Reading a nanobody interface on a tetratricopeptide repeat protein

A leucine lies exposed on a helix near the C-terminal end of the target, a bacterial tetratricopeptide repeat protein. It belongs to a patch of leucines and alanines bordered by charged side chains, and this is the surface the binder, a nanobody, is modelled against. Every structure and binding effect described here is predicted by computation, not measured in a laboratory.

Target sequence: DDALNCFYKSLEIDEHFKTYHRVYQILKVQEKQNESFTALQKAFQLNMRNDKVASDYAEMLIALNRYNEANEILLSILERNPTYRYANELIALLNAHNNQQTD

Starting binder sequence: QLQLVESGGGLVQPGGSLRLSCEASGFTKRNYLYAWYRQAPGKQRELVAFINDDSGINYADSVKGRFTISRDNAKNTVYLQMNSLRPEDTAIYYCAKPNPEGGDNGDLYWGKGTPVTVSS

Backbone model:
Amino acid sequence: DDALNCFYKSLEIDEHFKTYHRVYQILKVQEKQNESFTALQKAFQLNMRNDKVASDYAEMLIALNRYNEANEILLSILERNPTYRYANELIALLNAHNNQQTD
Amino acid sequence: QLQLVESGGGLVQPGGSLRLSCEASGFTKRNYLYAWYRQAPGKQRELVAFINDDSGINYADSVKGRFTISRDNAKNTVYLQMNSLRPEDTAIYYCAKPNPEGGDNGDLYWGKGTPVTVSS
């Protein structure tokens, strides 16, 4: 909580994607899913080209059954960095869903 | 050779508990992601839970608060503790991991599945 208050005060001064990403990580550990999603979404909006933020965002979208949105983000990551292992692992989870739809 | 072996399924009454295990062999050390899927008769296969390389854990909404995924990397094993079981949890439960032989497009290697029946 004290760490969260410091990060929130930092955000009042300067919105920075790394700060929102750290807020997301703390809130996820506290199991505050809605608040953690909001913080992660803000981090992604401020820097859509950071692979770690983007893959974390795609991961949450998968957990929320928002597979098409996650797929678009993961393909964008792989376009920039085709060997990004975690994005390929998350794509494997989505392929299991997509194969059912084409069956 | 790659292998995923599920165990722990069975018949249980509503409100009961089961613990599924999945032992992996032949996978690389860097492949710590495990997923549990389930498929009920006549239904599409659905993601139940997964645990990533950083020990991040994700659950489907339908099982949150009732199911717990955990991993023992020394034993190459993932577990799914299923509590407060309901008849709608009846399904074949599959362990899956990213397939190291599947190339850059990503696919899963699947176990054979372990059936779970929740019935009076």

Residues are numbered sequentially along each chain, not by an antibody scheme. The leucine is target Leu93, and the starting binder surrounds it with Leu33 from CDR1, Phe50 from CDR2, Leu108 from CDR3 and Tyr37 from the framework that supports these loops. Each trial is compared with the working design, meaning the best so far.

A note on L108R, in CDR3: predicted binding goes down sharply. Binder Leu108 rests against target Ala92 and Leu93, whereas the arginine variant cannot be placed on the target with confidence. A long, charged side chain probably suits this nonpolar surface poorly, and the change is dropped.

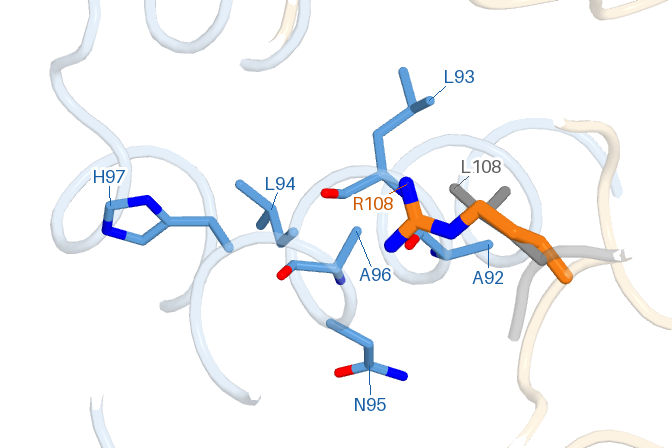
L108R laid onto the earlier design's pose, with the old side chain gray, the new one orange and target residues, including Ala92, Leu93 and Ala96, blue. Each close-up shows one of several predicted models, with close polar atoms joined by dashes; the text goes by what most predictions agree on, which may be fewer bonds.

Introducing F50R in CDR2 is predicted to lower binding greatly. The binder's phenylalanine lies against target Glu59, Leu90 and Leu93. Arginine could in principle pair with the glutamate, but no reliable complex emerges, which suggests that covering the leucines matters more. Phe50 stays.

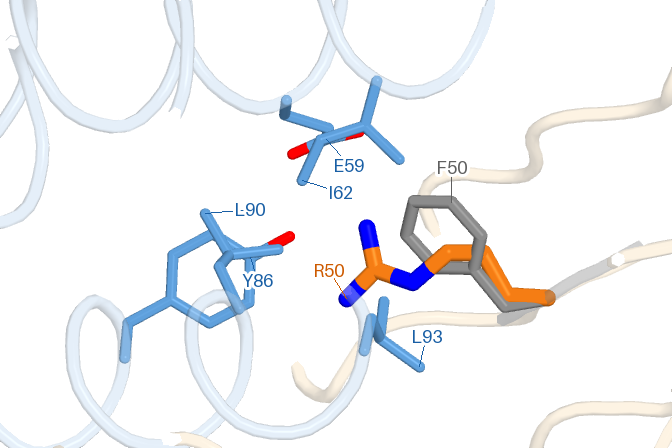
F50R laid onto the earlier design's pose, near target Glu59, Leu90 and Leu93.

After N58L, also in CDR2, the computed affinity is far lower. Binder Asn58 hydrogen-bonds to target Glu59 and sits against Ala63. Leucine is similar in size, but its side chain cannot hydrogen-bond, a plausible reason why this variant finds no convincing fit. The asparagine is kept.

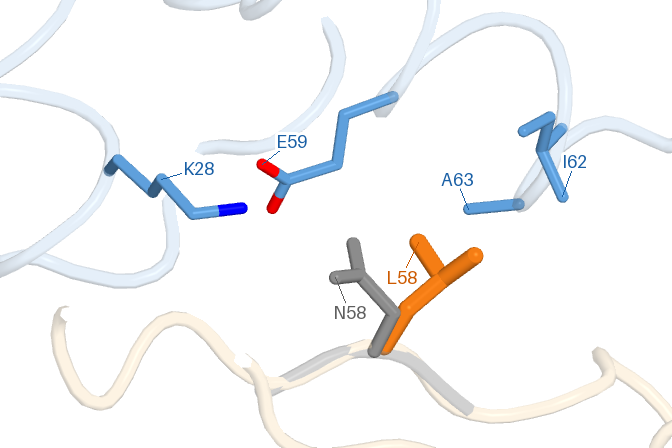
N58L laid onto the earlier design's pose, near target Lys28, Glu59 and Ala63.

For L108Y, predicted binding goes down steeply. The leucine's contacts with target Ala92 and Leu93 give way to an uncertain placement of the whole binder. Tyrosine is uncharged, so size and shape seem to count here as well as charge. The working design is unchanged.

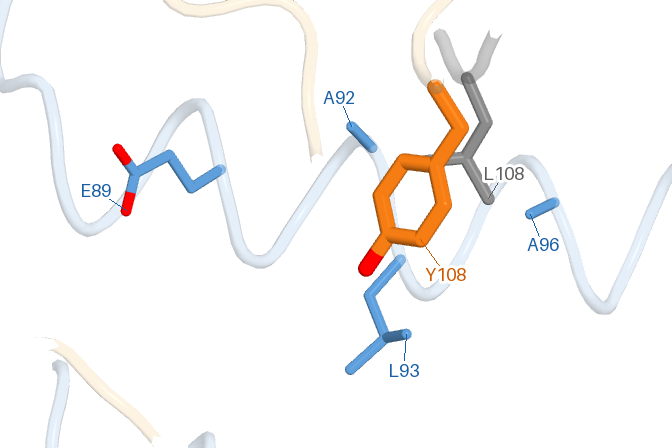
L108Y beside target Glu89, Ala92, Leu93 and Ala96.

Introducing F50V is expected to lower binding. Valine still touches target Glu59 but no longer reaches Leu90 or Leu93. New hydrogen bonds to target Lys28, from binder Asn58 and the backbone of Ile57, apparently do not make up for this. The position seems to need reach as well as hydrophobicity, and it keeps its phenylalanine.

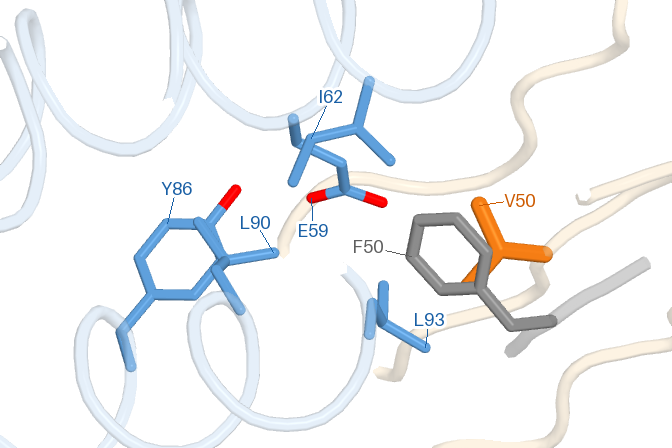
F50V beside target Glu59, Ile62, Tyr86, Leu90 and Leu93.

After L108E, the modelled affinity is much lower, and the change is set aside. No dependable structure shows what replaces the leucine's contacts with target Ala92 and Leu93. Both signs of charge have now fared badly, consistent with the cost of stripping water from a charged group against a nonpolar surface.

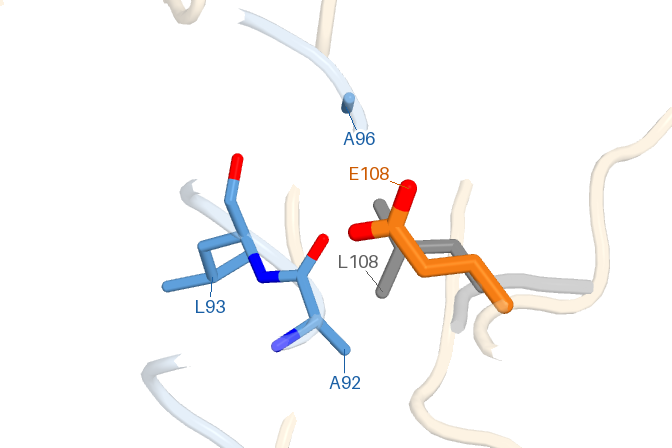
L108E laid onto the earlier design's pose, near target Ala92, Leu93 and Ala96.

A note on Y32N, in CDR1: predicted binding goes up. Binder Tyr32 has no lasting contact with the target, and the asparagine only grazes target Glu89. A salt bridge between binder Asp54 and target Lys52 also disappears, so the contacts do not explain the gain. Y32N enters the working design.

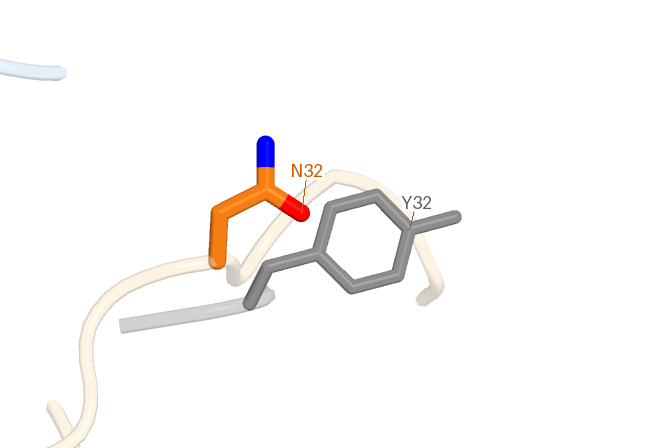
Y32N, with no target residue close enough to be drawn.

Introducing R30I in CDR1 is predicted to leave binding about intact. Binder Arg30 leans on target Arg85, bringing like charges together, while isoleucine makes no consistent contact. Losing a repulsion and losing some packing may roughly cancel. The change is not carried forward.

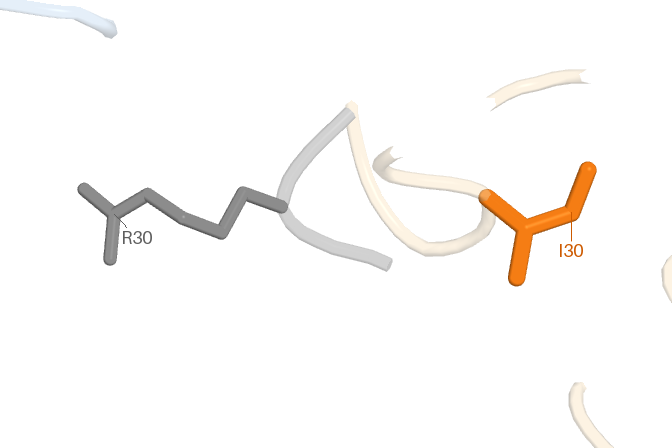
R30I with the old binder laid onto the new pose and no target residue near enough to draw.

After G56L, in CDR2, the predicted affinity is lower. Binder Gly56 just brushes target Lys28 and Glu59, and leucine presses against the glutamate. More contact need not help: a greasy group may shield the carboxylate from water, or the loop may need glycine's flexibility. The glycine remains.

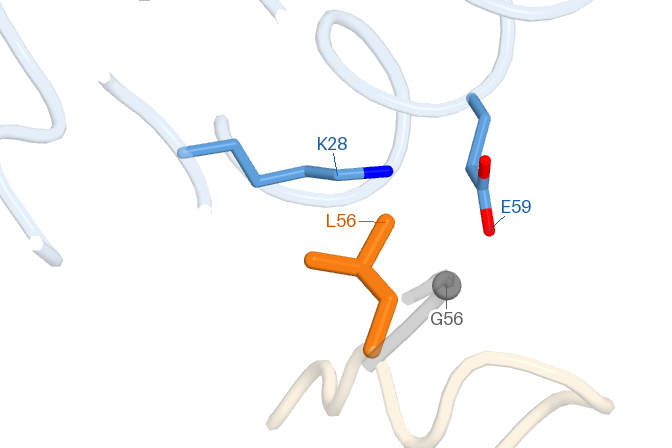
G56L beside target Lys28 and Glu59.

With R30N, computed binding stays about where it was. The close approach of binder Arg30 to target Arg85 becomes a faint touch on Arg85 and Glu89. Charged, nonpolar and neutral polar residues all perform alike here, so the side chain probably contributes little on balance. Arg30 is retained.

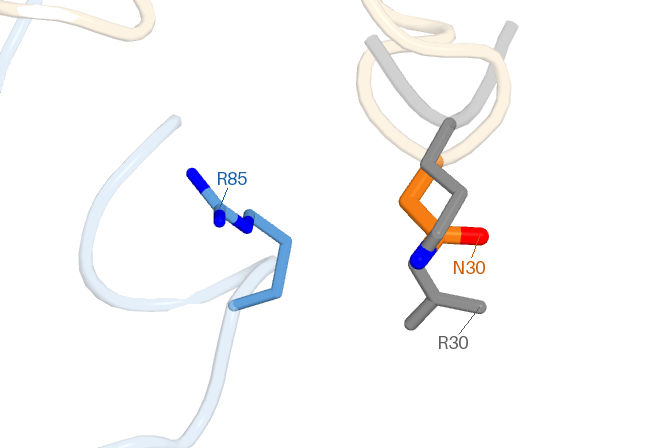
R30N beside target Arg85.

Introducing N58R is predicted to lower binding severely. In the working design, binder Asn58 hydrogen-bonds to both Lys28 and Glu59 of the target; with arginine, the complex cannot be modelled reliably. Arginine might complement the glutamate, but it could also crowd the site and repel the lysine. Taken with N58L, this points to a need for a compact, neutral, polar residue, and Asn58 stays.

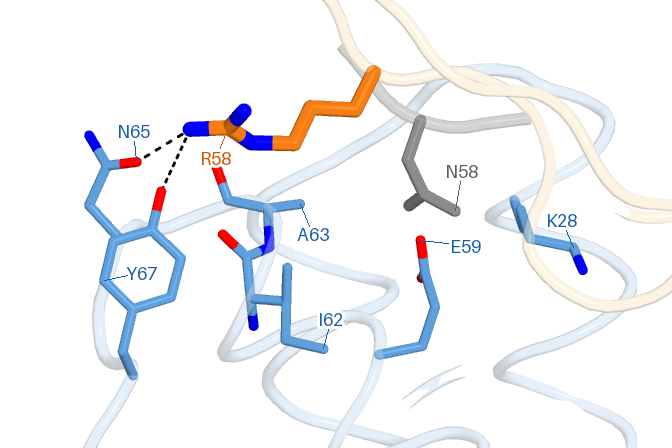
N58R among target residues including Lys28, Glu59, Ala63 and Tyr67.

After L33F, in CDR1, the expected affinity is lower. Phenylalanine touches target Glu89 and Leu93 as leucine does, but binder Tyr37 loses its hydrogen bond to the Leu93 backbone and its contact with target Ala96. Binder Asp53 and Asp54 gain salt bridges to target Arg85 and Lys52 respectively, though Asp53 also nears the like charge of target Glu89. The ring may shift the binder unfavorably, and it is not adopted.

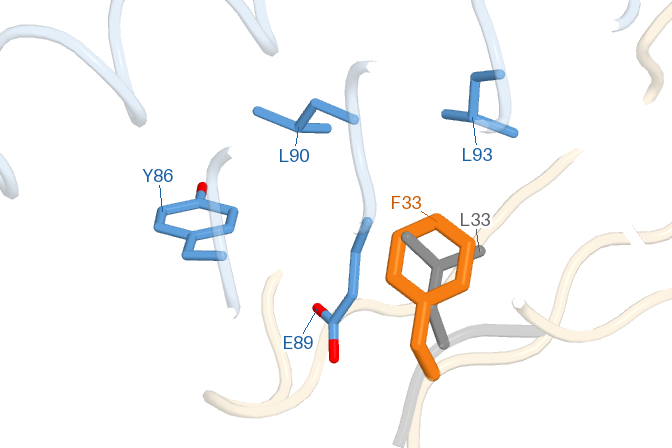
L33F beside target Tyr86, Glu89, Leu90 and Leu93.

A note on L33Y: predicted binding stays roughly put. Tyrosine keeps the leucine's contacts, adds target Tyr86 and Leu90, and hydrogen-bonds to target Glu59, with a backbone hydrogen bond to Glu89 besides. Binder Asn32 and Phe50 gain contacts too, but hydrogen bonds from binder Asn52 to target Tyr86 and binder Lys64 to target Gln33 are lost. The hydroxyl perhaps repays the cost of fitting a ring here. Without a clear gain, Leu33 stays.

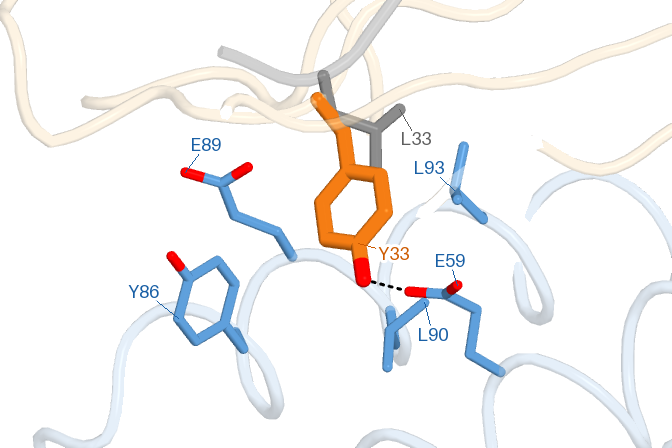
L33Y beside target Glu59, Tyr86, Glu89, Leu90 and Leu93.

Introducing I57F in CDR2 is predicted to raise binding. Old and new residues alike make a backbone hydrogen bond to target Lys28. Elsewhere, binder Phe50 now reaches target Ala63, while hydrogen bonds are lost from binder Tyr37 to the target's Leu93 backbone and from binder Asn52 to target Glu59 and Tyr86. The loop may sit better, though the contacts give no clear explanation. I57F joins Y32N in the working design.

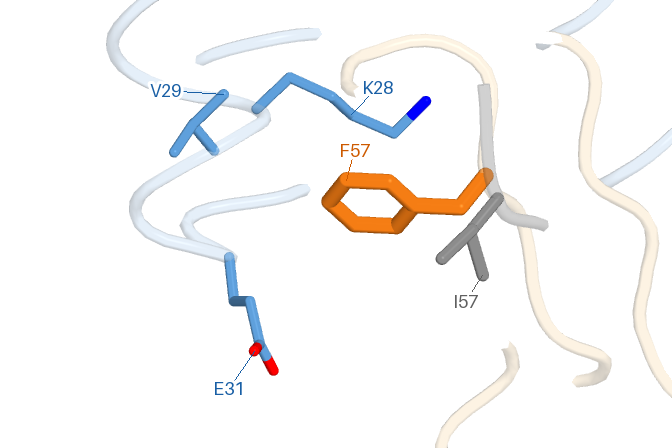
I57F beside target Lys28, Val29 and Glu31.

After G102W, in CDR3, the computed affinity is lower. Neither residue holds a contact with the target, and binder Phe50 loses touch with target Ala63. The effect is presumably indirect, perhaps through the shape of the loop. The change is dropped.

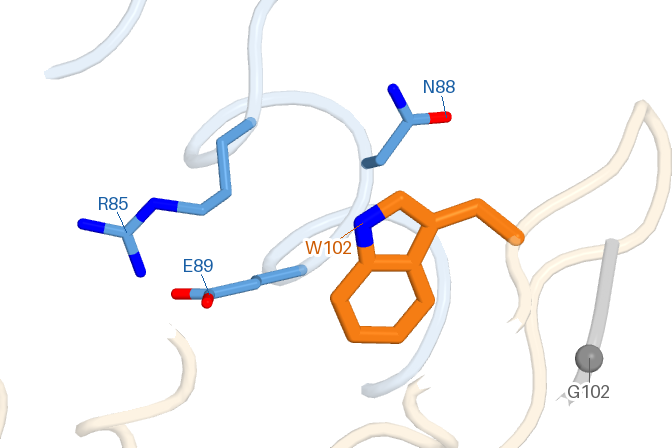
G102W with the old binder laid onto the new pose, near target Arg85, Asn88 and Glu89.

For L108F, predicted binding goes down a long way. The ring meets target Ala92, Leu93 and Ala96, just as leucine does in the working design. Binder Asn32, Tyr37 and Asn52 gain hydrogen bonds, but binder Phe50 leaves target Ala63, and binder Asn58 loses its bond to target Lys28 and its packing against Glu59. Even nonpolar bulk here seems to disturb the seating of CDR2, so Leu108 is kept.

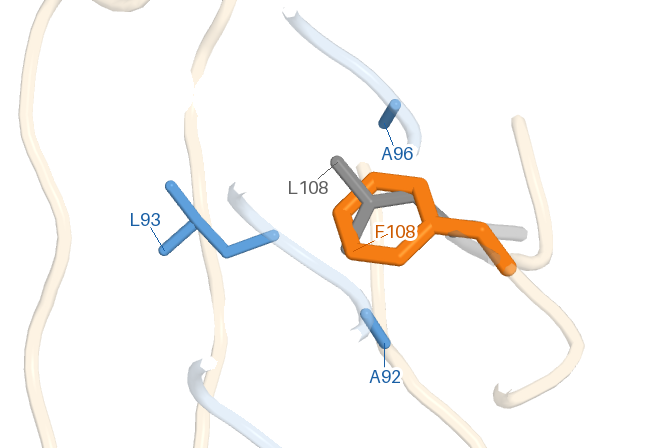
L108F beside target Ala92, Leu93 and Ala96.

Introducing P98Y in CDR3 is expected to lower binding. Binder Pro98 touches target Glu89; tyrosine extends this to Asn88 and Ala92, and binder Asn32, Leu33 and Tyr37 gain hydrogen bonds. However, binder Arg30 and Phe50 come away from target Arg85 and Ala63 respectively, and binder Asn58 loses its bond to target Lys28. Proline, whose rigidity may help position the loop, stays.

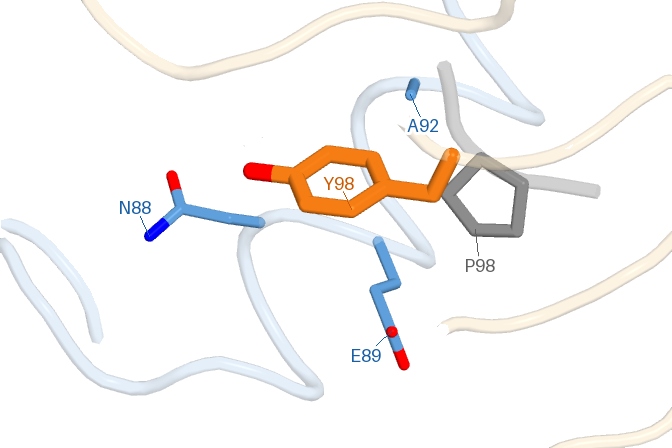
P98Y beside target Asn88, Glu89 and Ala92.

After N105Y, also in CDR3, the modelled affinity is far lower. Binder Asn105 makes a backbone hydrogen bond to target Asn95, which tyrosine scarcely reaches. Binder Phe50 and Asn58 lose some packing too, although Asn52 and Asp54 gain polar contacts. Asparagine may support a backbone shape that tyrosine does not, and it is retained.

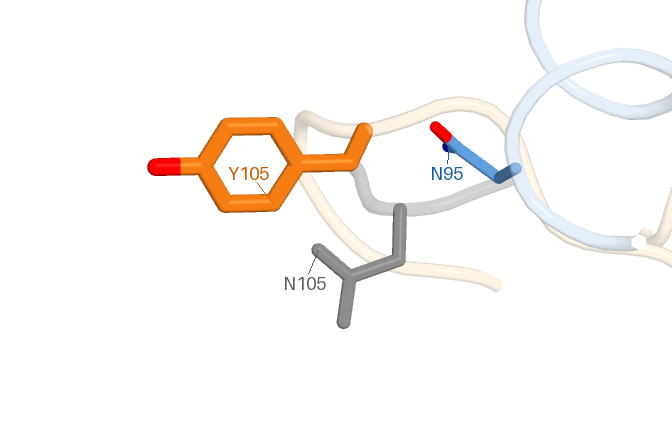
N105Y beside target Asn95.

A note on S55Y, in CDR2: predicted binding goes up. Tyrosine preserves the serine's backbone hydrogen bond to target Lys28 and lays its side chain against target Gln25 and Val29. This added surface plausibly outweighs the loss of packing between binder Asn58 and target Glu59. The change is carried forward.

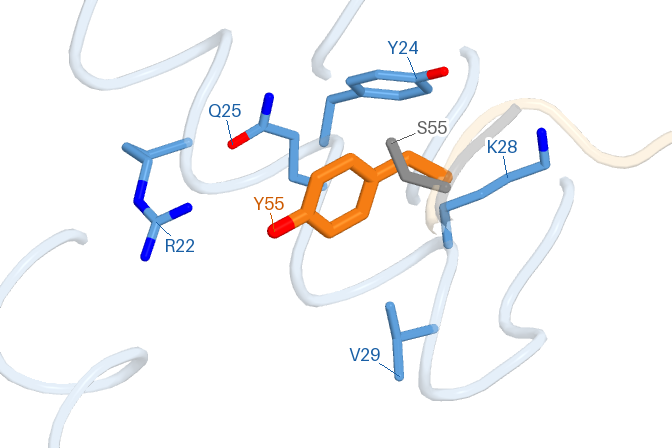
S55Y beside target Arg22, Tyr24, Gln25, Lys28 and Val29.

The best design of the series carries Y32N/S55Y/I57F. It is predicted to bind far better than the start, and its interface is modelled with confidence.

Final binder sequence: QLQLVESGGGLVQPGGSLRLSCEASGFTKRNNLYAWYRQAPGKQRELVAFINDDYGFNYADSVKGRFTISRDNAKNTVYLQMNSLRPEDTAIYYCAKPNPEGGDNGDLYWGKGTPVTVSS

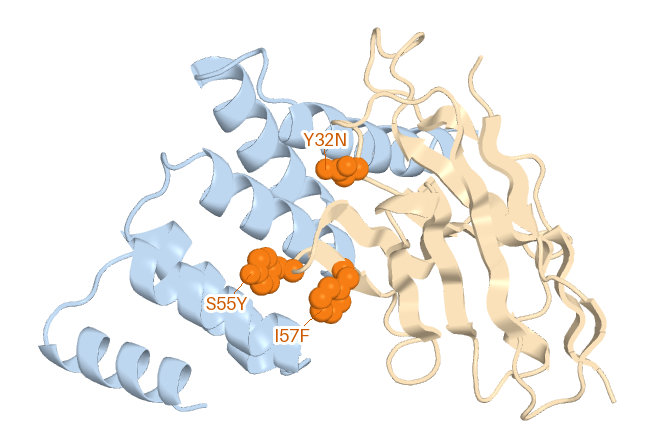
The whole final complex, with the target pale blue, the binder pale orange and the side chains of Y32N/S55Y/I57F as orange spheres.

For this target, the predictions favor closely fitted nonpolar side chains around its Leu93. On the binder, that means leucine at 108, where both charges and rings cost a great deal, and phenylalanine at 50, which neither valine nor arginine replaces. Position 33 accepts leucine or tyrosine better than phenylalanine. At the charged border, the predictions favor a small, neutral asparagine at binder position 58, hydrogen-bonded to target Lys28 and Glu59.

They also favor aromatic residues at binder positions 55 and 57, which in the final model lie along the target helix bearing Gln25, Lys28 and Val29 while keeping their backbone hydrogen bonds. Asparagine is preferred to tyrosine at binder position 32, for reasons that remain unclear, and position 30 tolerates each residue tried. Bulky replacements for binder Gly56, Pro98, Gly102 and especially Asn105 are best avoided, since predicted binding falls even where the larger side chain touches more of the target.